# Designing a nanobody against a Pricia toxin

The target is a toxin from Pricia sp., possibly a single domain of the full protein. Its binding site spans an N-terminal strand and a helical surface that mixes hydrophobic and charged side chains.

Target sequence: MKNVRFSEKADIDLLLIARYTIHKFGLKQARIYKGELYDCIRSLAANPSLGRNASRYSDELKQFSCKSHSIFYMSMANGIFVIRLLNQRRDFDRHL

The binder is a 122-residue nanobody, starting from: QVQLQESGGGSVQAGGSLKLSCAASGRTIGNLSVGWFRQAPGQDREFVATIFGGDYTEYADSVKGRFTISRDNAKNTGYLQMNSLKPEDTAVYYCAAGTWFSGDDEDDYDYWGQGTQVTVSS

This is the structural model for those sequences.
Amino acid sequence: MKNVRFSEKADIDLLLIARYTIHKFGLKQARIYKGELYDCIRSLAANPSLGRNASRYSDELKQFSCKSHSIFYMSMANGIFVIRLLNQRRDFDRHL
Amino acid sequence: QVQLQESGGGSVQAGGSLKLSCAASGRTIGNLSVGWFRQAPGQDREFVATIFGGDYTEYADSVKGRFTISRDNAKNTGYLQMNSLKPEDTAVYYCAAGTWFSGDDEDDYDYWGQGTQVTVSS
Repeated sequence: MKNVRFSEKADIDLLLIARYTIHKFGLKQARIYKGELYDCIRSLAANPSLGRNASRYSDELKQFSCKSHSIFYMSMANGIFVIRLLNQRRDFDRHL
Repeated sequence: QVQLQESGGGSVQAGGSLKLSCAASGRTIGNLSVGWFRQAPGQDREFVATIFGGDYTEYADSVKGRFTISRDNAKNTGYLQMNSLKPEDTAVYYCAAGTWFSGDDEDDYDYWGQGTQVTVSS
């Protein structure tokens, strides 16, 4: 994905999302949900200002709600660095 | 971030076997999708195989039953076992890795190796 980097924790977040959605909903629905998350991430890479300030958790952190997940990221010179993808029903304080 | 280095390419006669390796550094390969693509001279790069979502696999129709994708997380290395090779398998083979469940779409892969040549003689 162009102009996007992922943290090691974000890699694990995405793997677990993939396993969960495949198991619960099957591969076809998992591919649709991946497409929805990918579209959000691409939009943020094109315009990093779309997310809201999440500095209560960490300086320069931004947050964007995408379907069932919140995308936590930072701006880069040319795109974004995705820190975490967390289920919106989780306590972000424990995971950030 | 992730660096990928292919090895194991070479020349073999039709009907032979080769095993390609993809050594990864910078990230744990077990948390990623790993794909193999190939490009013959004058052709577009084409999908060969992928392992994703932990242990799901997909193969191009042209290699099903002959090629096996796998990985060894302890060695941080992906593999492509190629059996019953045909002259039409001659290409540069690329290892690729993605941070999401990635399939046959090369745009799903963020990291690429430099490629290793496979040549299959009649």

No binding was measured; every structure and outcome here comes from a structure prediction model. Numbering runs sequentially along each chain rather than following an antibody scheme. Substitutions are always in the nanobody, and each candidate is compared with the working design, the best so far.

## Y56L/W100F

Y56 in CDR2 rests on target I22, and W100 in CDR3 lies against target L14, I17, A18, K34 and L37. Would Y56L/W100F improve predicted binding?

No, it is a large setback, with no reliable pose. Both side chains shrink, which may cost hydrophobic contact.

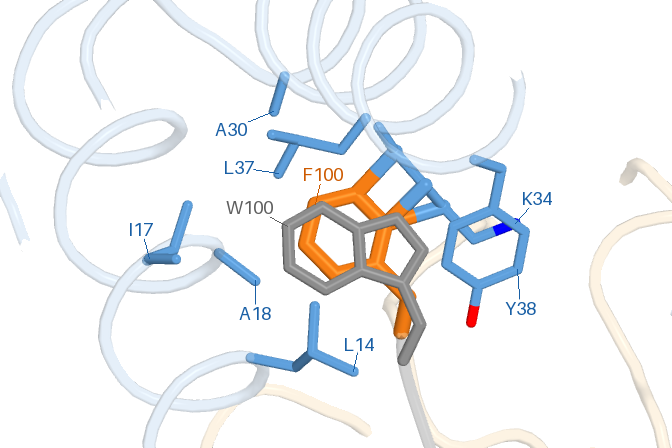
W100F near target L14, I17, A18 and K34, with the old side chain gray, the new one orange and target residues blue. Dashes in these pictures mark polar contacts in a single prediction; the text goes by what most predictions agree on, which may be fewer bonds.

## L32N/T99Y

L32 in CDR1 touches target D11, and T99 in CDR3 touches target F6. Is L32N/T99Y predicted to be favourable or unfavourable?

Unfavourable, and the binder's placement becomes uncertain. Either the polar asparagine or the bulky tyrosine could be responsible.

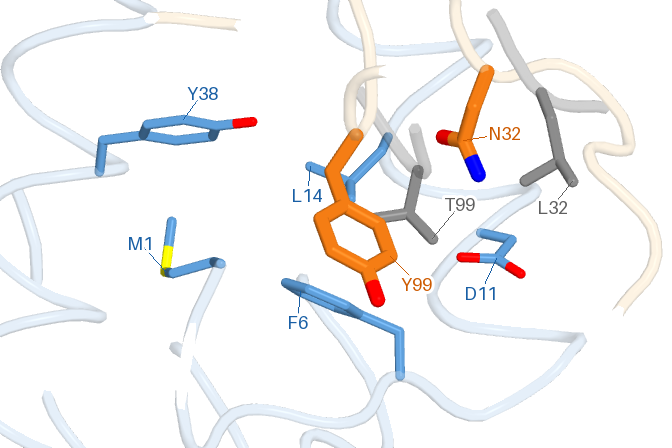
L32N/T99Y near target F6, D11 and L14.

## Y56L

Y56 leans on target I22. Is Y56L alone expected to strengthen, weaken or preserve binding?

Weaken it, by this estimate, leaving no dependable pose. Leucine is hydrophobic too, so tyrosine's broad ring or longer reach probably matters. The loss is milder than with Y56L/W100F, suggesting that W100F adds harm.

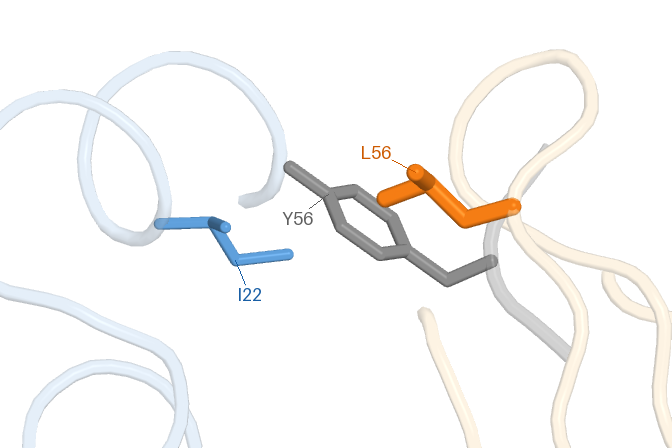
Y56L beside target I22.

## G54I/F101W

G54 in CDR2 grazes target L15 and R19, while F101 in CDR3 meets target A18, L27, A30, R31 and K34. Would G54I/F101W give a better predicted binder?

No, a much worse one, with no settled position. Isoleucine may strain a turn that needs glycine, or tryptophan may crowd the interface.

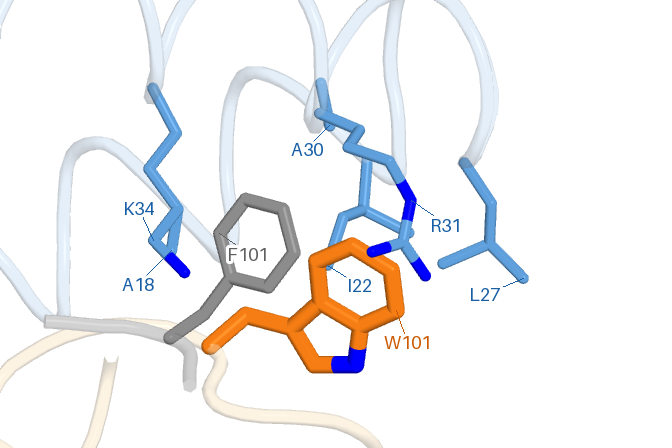
F101W near target A18, L27, A30, R31 and K34.

## L32V

L32 sits against target D11. Does the model find L32V favourable or unfavourable?

Unfavourable, with no convincing pose. Valine is shorter and branches next to the backbone, so it may fill this space poorly or disturb CDR1.

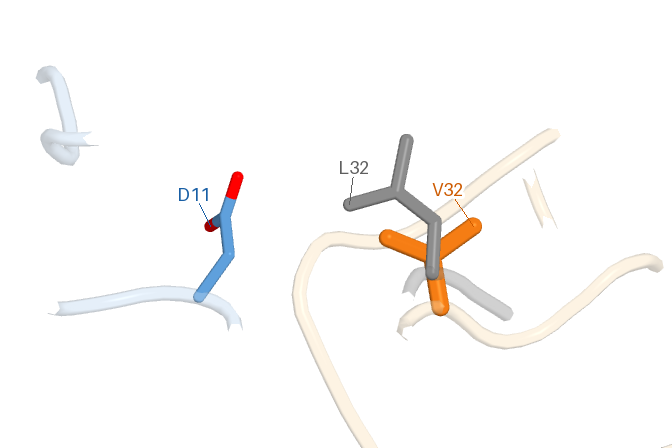
L32V beside target D11.

## E58D/T99N/W100F

E58 in CDR2 forms a salt bridge with target R31, T99 touches target F6, and W100 covers the patch around target L14. Should E58D/T99N/W100F strengthen, weaken or preserve modelled binding?

Weaken it, and the pose is unresolved. The shorter aspartate may struggle to reach target R31, but the three effects cannot be separated.

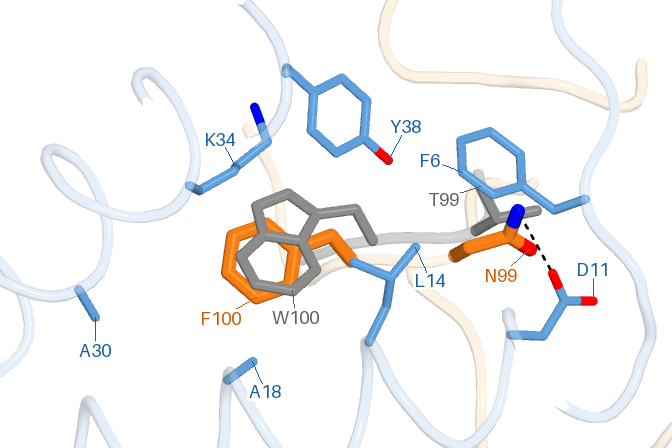
T99N and W100F near target F6, D11, L14 and K34.

## R27Y/D107K

R27 in CDR1 hydrogen-bonds to the backbone of target F6, touches E8 and forms a salt bridge with D11. D107 in CDR3 has no steady partner. Would R27Y/D107K be a predicted improvement?

No, a large setback, without a trustworthy pose. Tyrosine cannot form that salt bridge, and the charge reversal at 107 may also hurt.

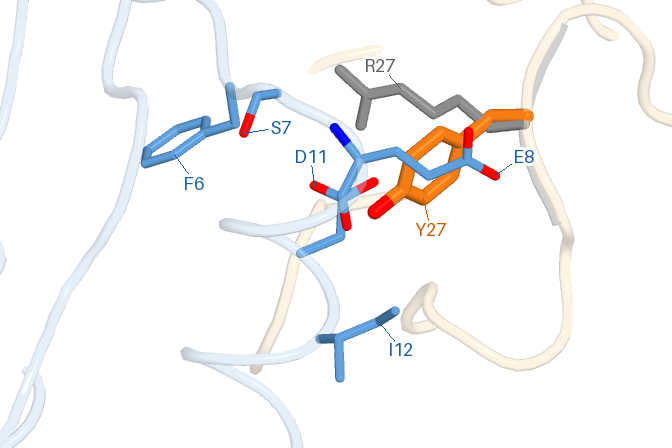
R27Y, laid onto the earlier design's pose, near target F6, E8 and D11.

## R27Y/N31Y

R27 pairs with target D11, and N31 in CDR1 touches target D11 and I12. Is R27Y/N31Y computed to be favourable or unfavourable?

Unfavourable, with the binding position in doubt. Losing arginine's charge beside an acidic patch is a likely cause, though N31Y may contribute.

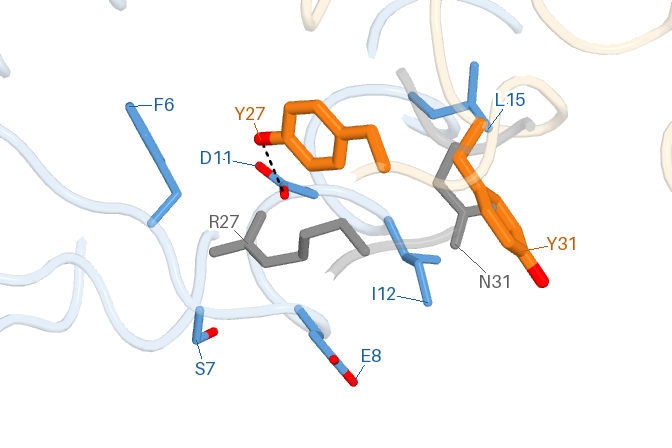
R27Y/N31Y near target E8, D11, I12 and L15.

## D110Q

D110 in CDR3 hydrogen-bonds to the backbone of target M1. Is D110Q estimated to strengthen, weaken or preserve binding?

Strengthen it, and this becomes the working design. Q110 lies against target F6, and a longer, uncharged side chain probably suits that ring better. D107 now bonds to the backbone of target M1, and N31 and T99 reach target L15 and L14 respectively, although W100 loses target I17 and L37.

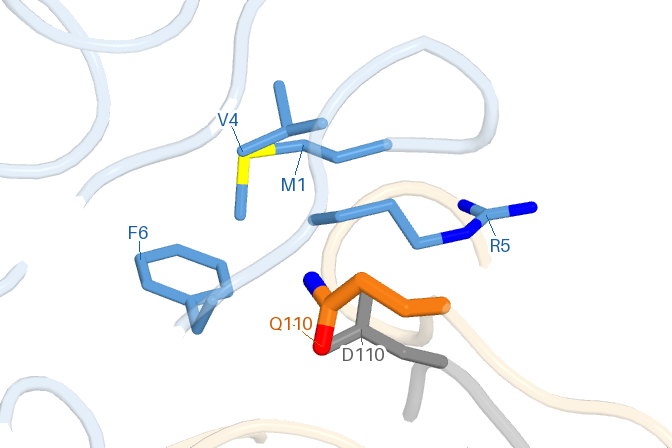
D110Q near target M1, V4, R5 and F6.

## T99I/F101P

T99 now touches target F6 and L14 and hydrogen-bonds to Y38. F101 contacts target I22, L27, A30, R31 and K34. Would T99I/F101P improve on the working design?

No, the prediction is far worse and offers no firm pose. Isoleucine lacks threonine's hydroxyl, while proline removes a large contact surface and may distort CDR3.

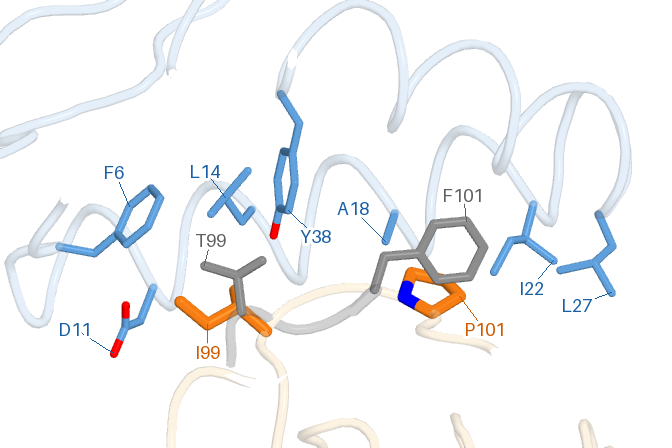
T99I/F101P near target F6, L14, I22, L27 and Y38.

## T99R/F101Y/Y111D

Within CDR3, T99 meets target F6, L14 and Y38, F101 lies along target L27 to K34, and Y111 touches target R5. Does T99R/F101Y/Y111D look favourable or unfavourable for predicted binding?

Favourable, so all three are carried forward. R99 keeps target F6 and L14, bonds to Y38 through its backbone and adds a salt bridge with D11. Y101 hydrogen-bonds to target R31, D111 has no lasting contact, and W100 gains target I17, Y33 and L37. The new charge pair is a plausible reason, but no substitution is isolated.

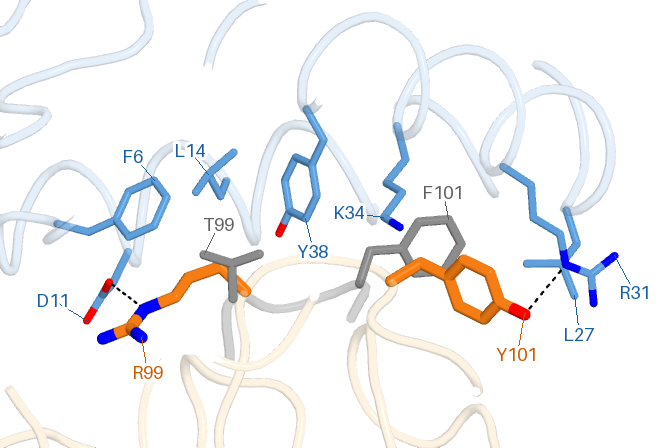
T99R and F101Y near target F6, D11, L14 and R31.

## R27Q/N31R/D107G

R27 pairs with target D11, and N31 brushes target D11, I12 and L15. D107 now bonds to the backbone of target M1 and forms a salt bridge with R42. Is R27Q/N31R/D107G expected to strengthen, weaken or preserve binding?

Weaken it greatly, with no credible pose. Charged anchors are removed from both CDR1 and CDR3, and arginine at 31 apparently cannot compensate.

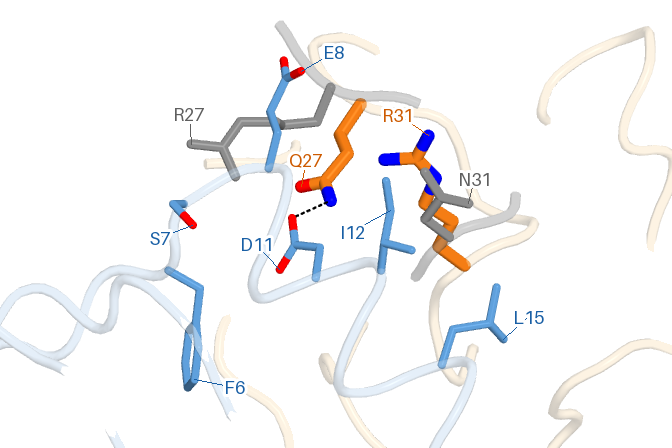
R27Q and N31R near target E8, D11, I12 and L15.

## Y101L

Y101 touches and hydrogen-bonds to target R31. Would Y101L make a better predicted binder?

No, it is a lateral change and is not kept. L101 contacts target A18, A30, R31 and K34, with a backbone hydrogen bond to R31. Broader packing may offset the lost hydroxyl, so a ring seems unnecessary here.

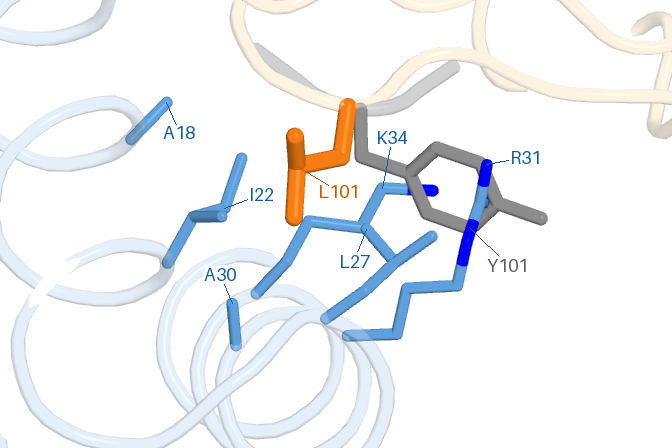
Y101L near target A18, A30, R31 and K34.

## R99D/W100F

R99 forms a salt bridge with target D11, and W100 contacts target L14, I17, A18, Y33, K34 and L37. Is R99D/W100F predicted to be favourable or unfavourable?

Strongly unfavourable, and the model cannot place the binder reliably. Aspartate probably repels target D11. W100F has accompanied several losses but is never tested alone.

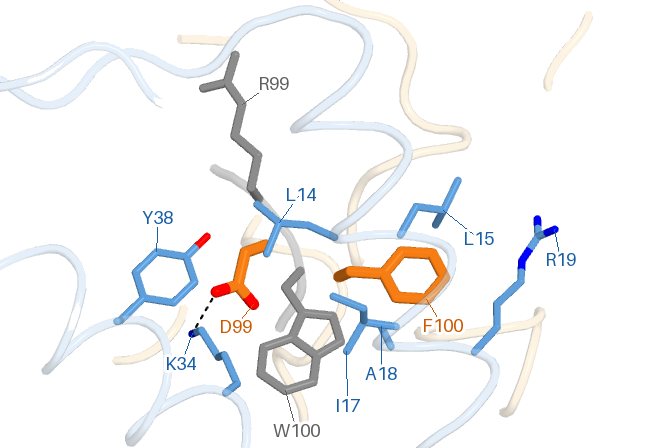
R99D/W100F near target L14, I17, A18 and K34.

## W100M/Y101L

W100 occupies the patch around target L14, and Y101 bonds to target R31. Should W100M/Y101L strengthen, weaken or preserve computed binding?

Strengthen it, and both join the working design. M100 retains target L14, I17, A18, K34 and L37, while L101 spreads across target A18, I22, A30, R31 and K34. Since Y101L alone is neutral, the gain likely comes from methionine or the pairing. Its flexible chain may fit between the helices better than a rigid ring.

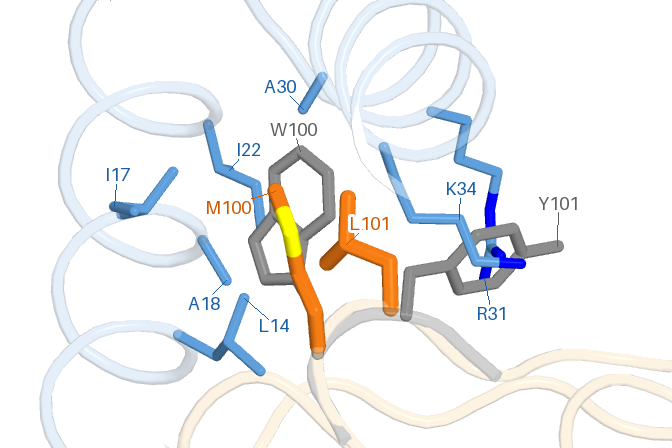
W100M/Y101L near target L14, I17, A18, I22 and R31.

## G103N/Q110M

G103 in CDR3 only skims target R31, and Q110 rests on target M1 and F6. Would G103N/Q110M improve predicted binding?

Yes, an improvement, and both are kept. N103 just brushes target K34, while M110 keeps target M1 and F6. F52 in CDR2 gains target L15 and A18, though a few CDR3 contacts lapse. Methionine may suit its nonpolar neighbours better, but either substitution could be responsible.

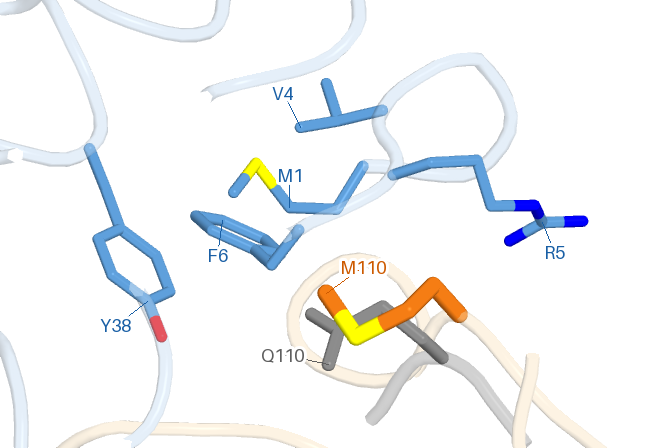
Q110M near target M1, V4 and F6.

## Y56R

Y56 now touches target I22 and L27. Is Y56R favourable or unfavourable in the model?

Unfavourable. R56 keeps only target I22, and F52 slips off target L15 and A18. With leucine also faring worse, this hydrophobic spot seems to prefer an aromatic ring.

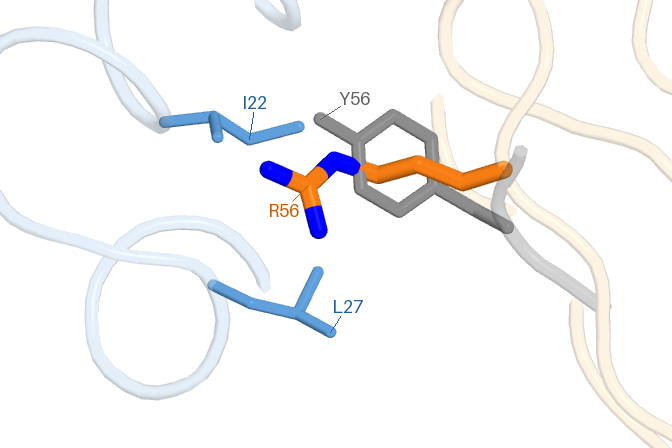
Y56R beside target I22 and L27.

## D108T

D108 in CDR3 forms salt bridges with target K34 and R42 and touches Y38. Is D108T expected to strengthen, weaken or preserve binding?

Preserve it, by this estimate, so D108 stays. T108 keeps target Y38 but loses both salt bridges. The contacts do not explain why that costs so little.

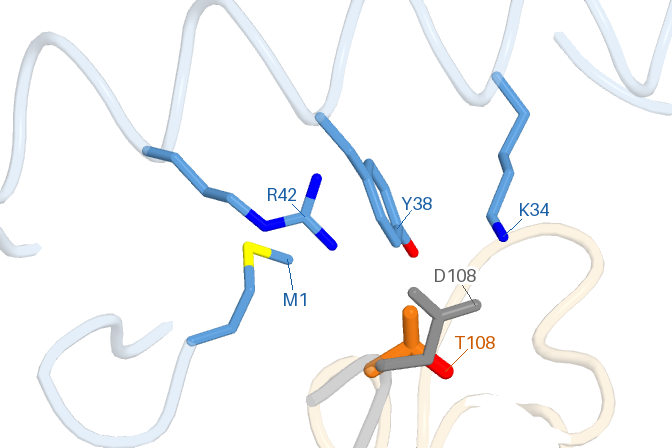
D108T near target K34, Y38 and R42.

## R27Y

R27 bonds to the backbone of target F6, touches S7 and E8, and pairs with D11. Would R27Y alone improve predicted binding?

No, it is a large setback. Y27 makes only glancing contact with target D11, and framework Q1 loses target R5. Arginine's charge and hydrogen bonding appear central here, consistent with every other candidate that replaces it.

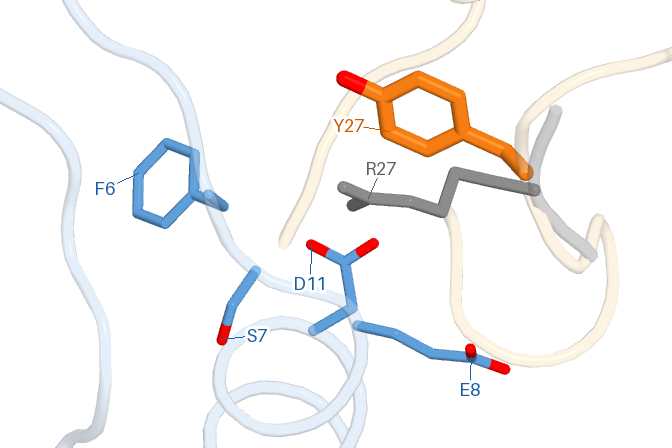
R27Y near target F6, S7, E8 and D11.

## What this target wants

The best design carries T99R/W100M/F101L/G103N/D110M/Y111D. It is predicted to bind far better than the start, with a confidently modelled interface.

Final sequence: QVQLQESGGGSVQAGGSLKLSCAASGRTIGNLSVGWFRQAPGQDREFVATIFGGDYTEYADSVKGRFTISRDNAKNTGYLQMNSLKPEDTAVYYCAAGRMLSNDDEDDYMDWGQGTQVTVSS

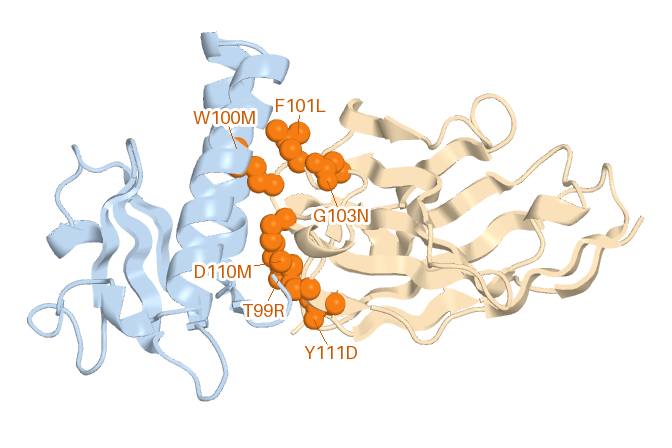
The final complex, with the target pale blue, the binder pale orange and side chains that differ from the start as orange spheres.

The predictions favour positive charge facing target D11, supplied by the binder's R27 and R99, with the firmest evidence for R27. On the helices, they favour flexible hydrophobic packing from M100 around target L14, I17 and A18, alongside leucine or tyrosine at 101. Y56 provides a ring for target I22 and L27, and F52 covers target L15 and A18. Near target M1 and F6, position 110 does better with a longer, uncharged side chain.

The binder's E58 and D107 pair with target R31 and R42 respectively, though neither is tested alone. The charge at 108 looks dispensable.

The predictions argue against replacing R27, removing the ring at 56 or shortening L32 to valine. Aspartate at 99, phenylalanine at 100, and proline or tryptophan at 101 also look risky, although each appears only alongside other substitutions.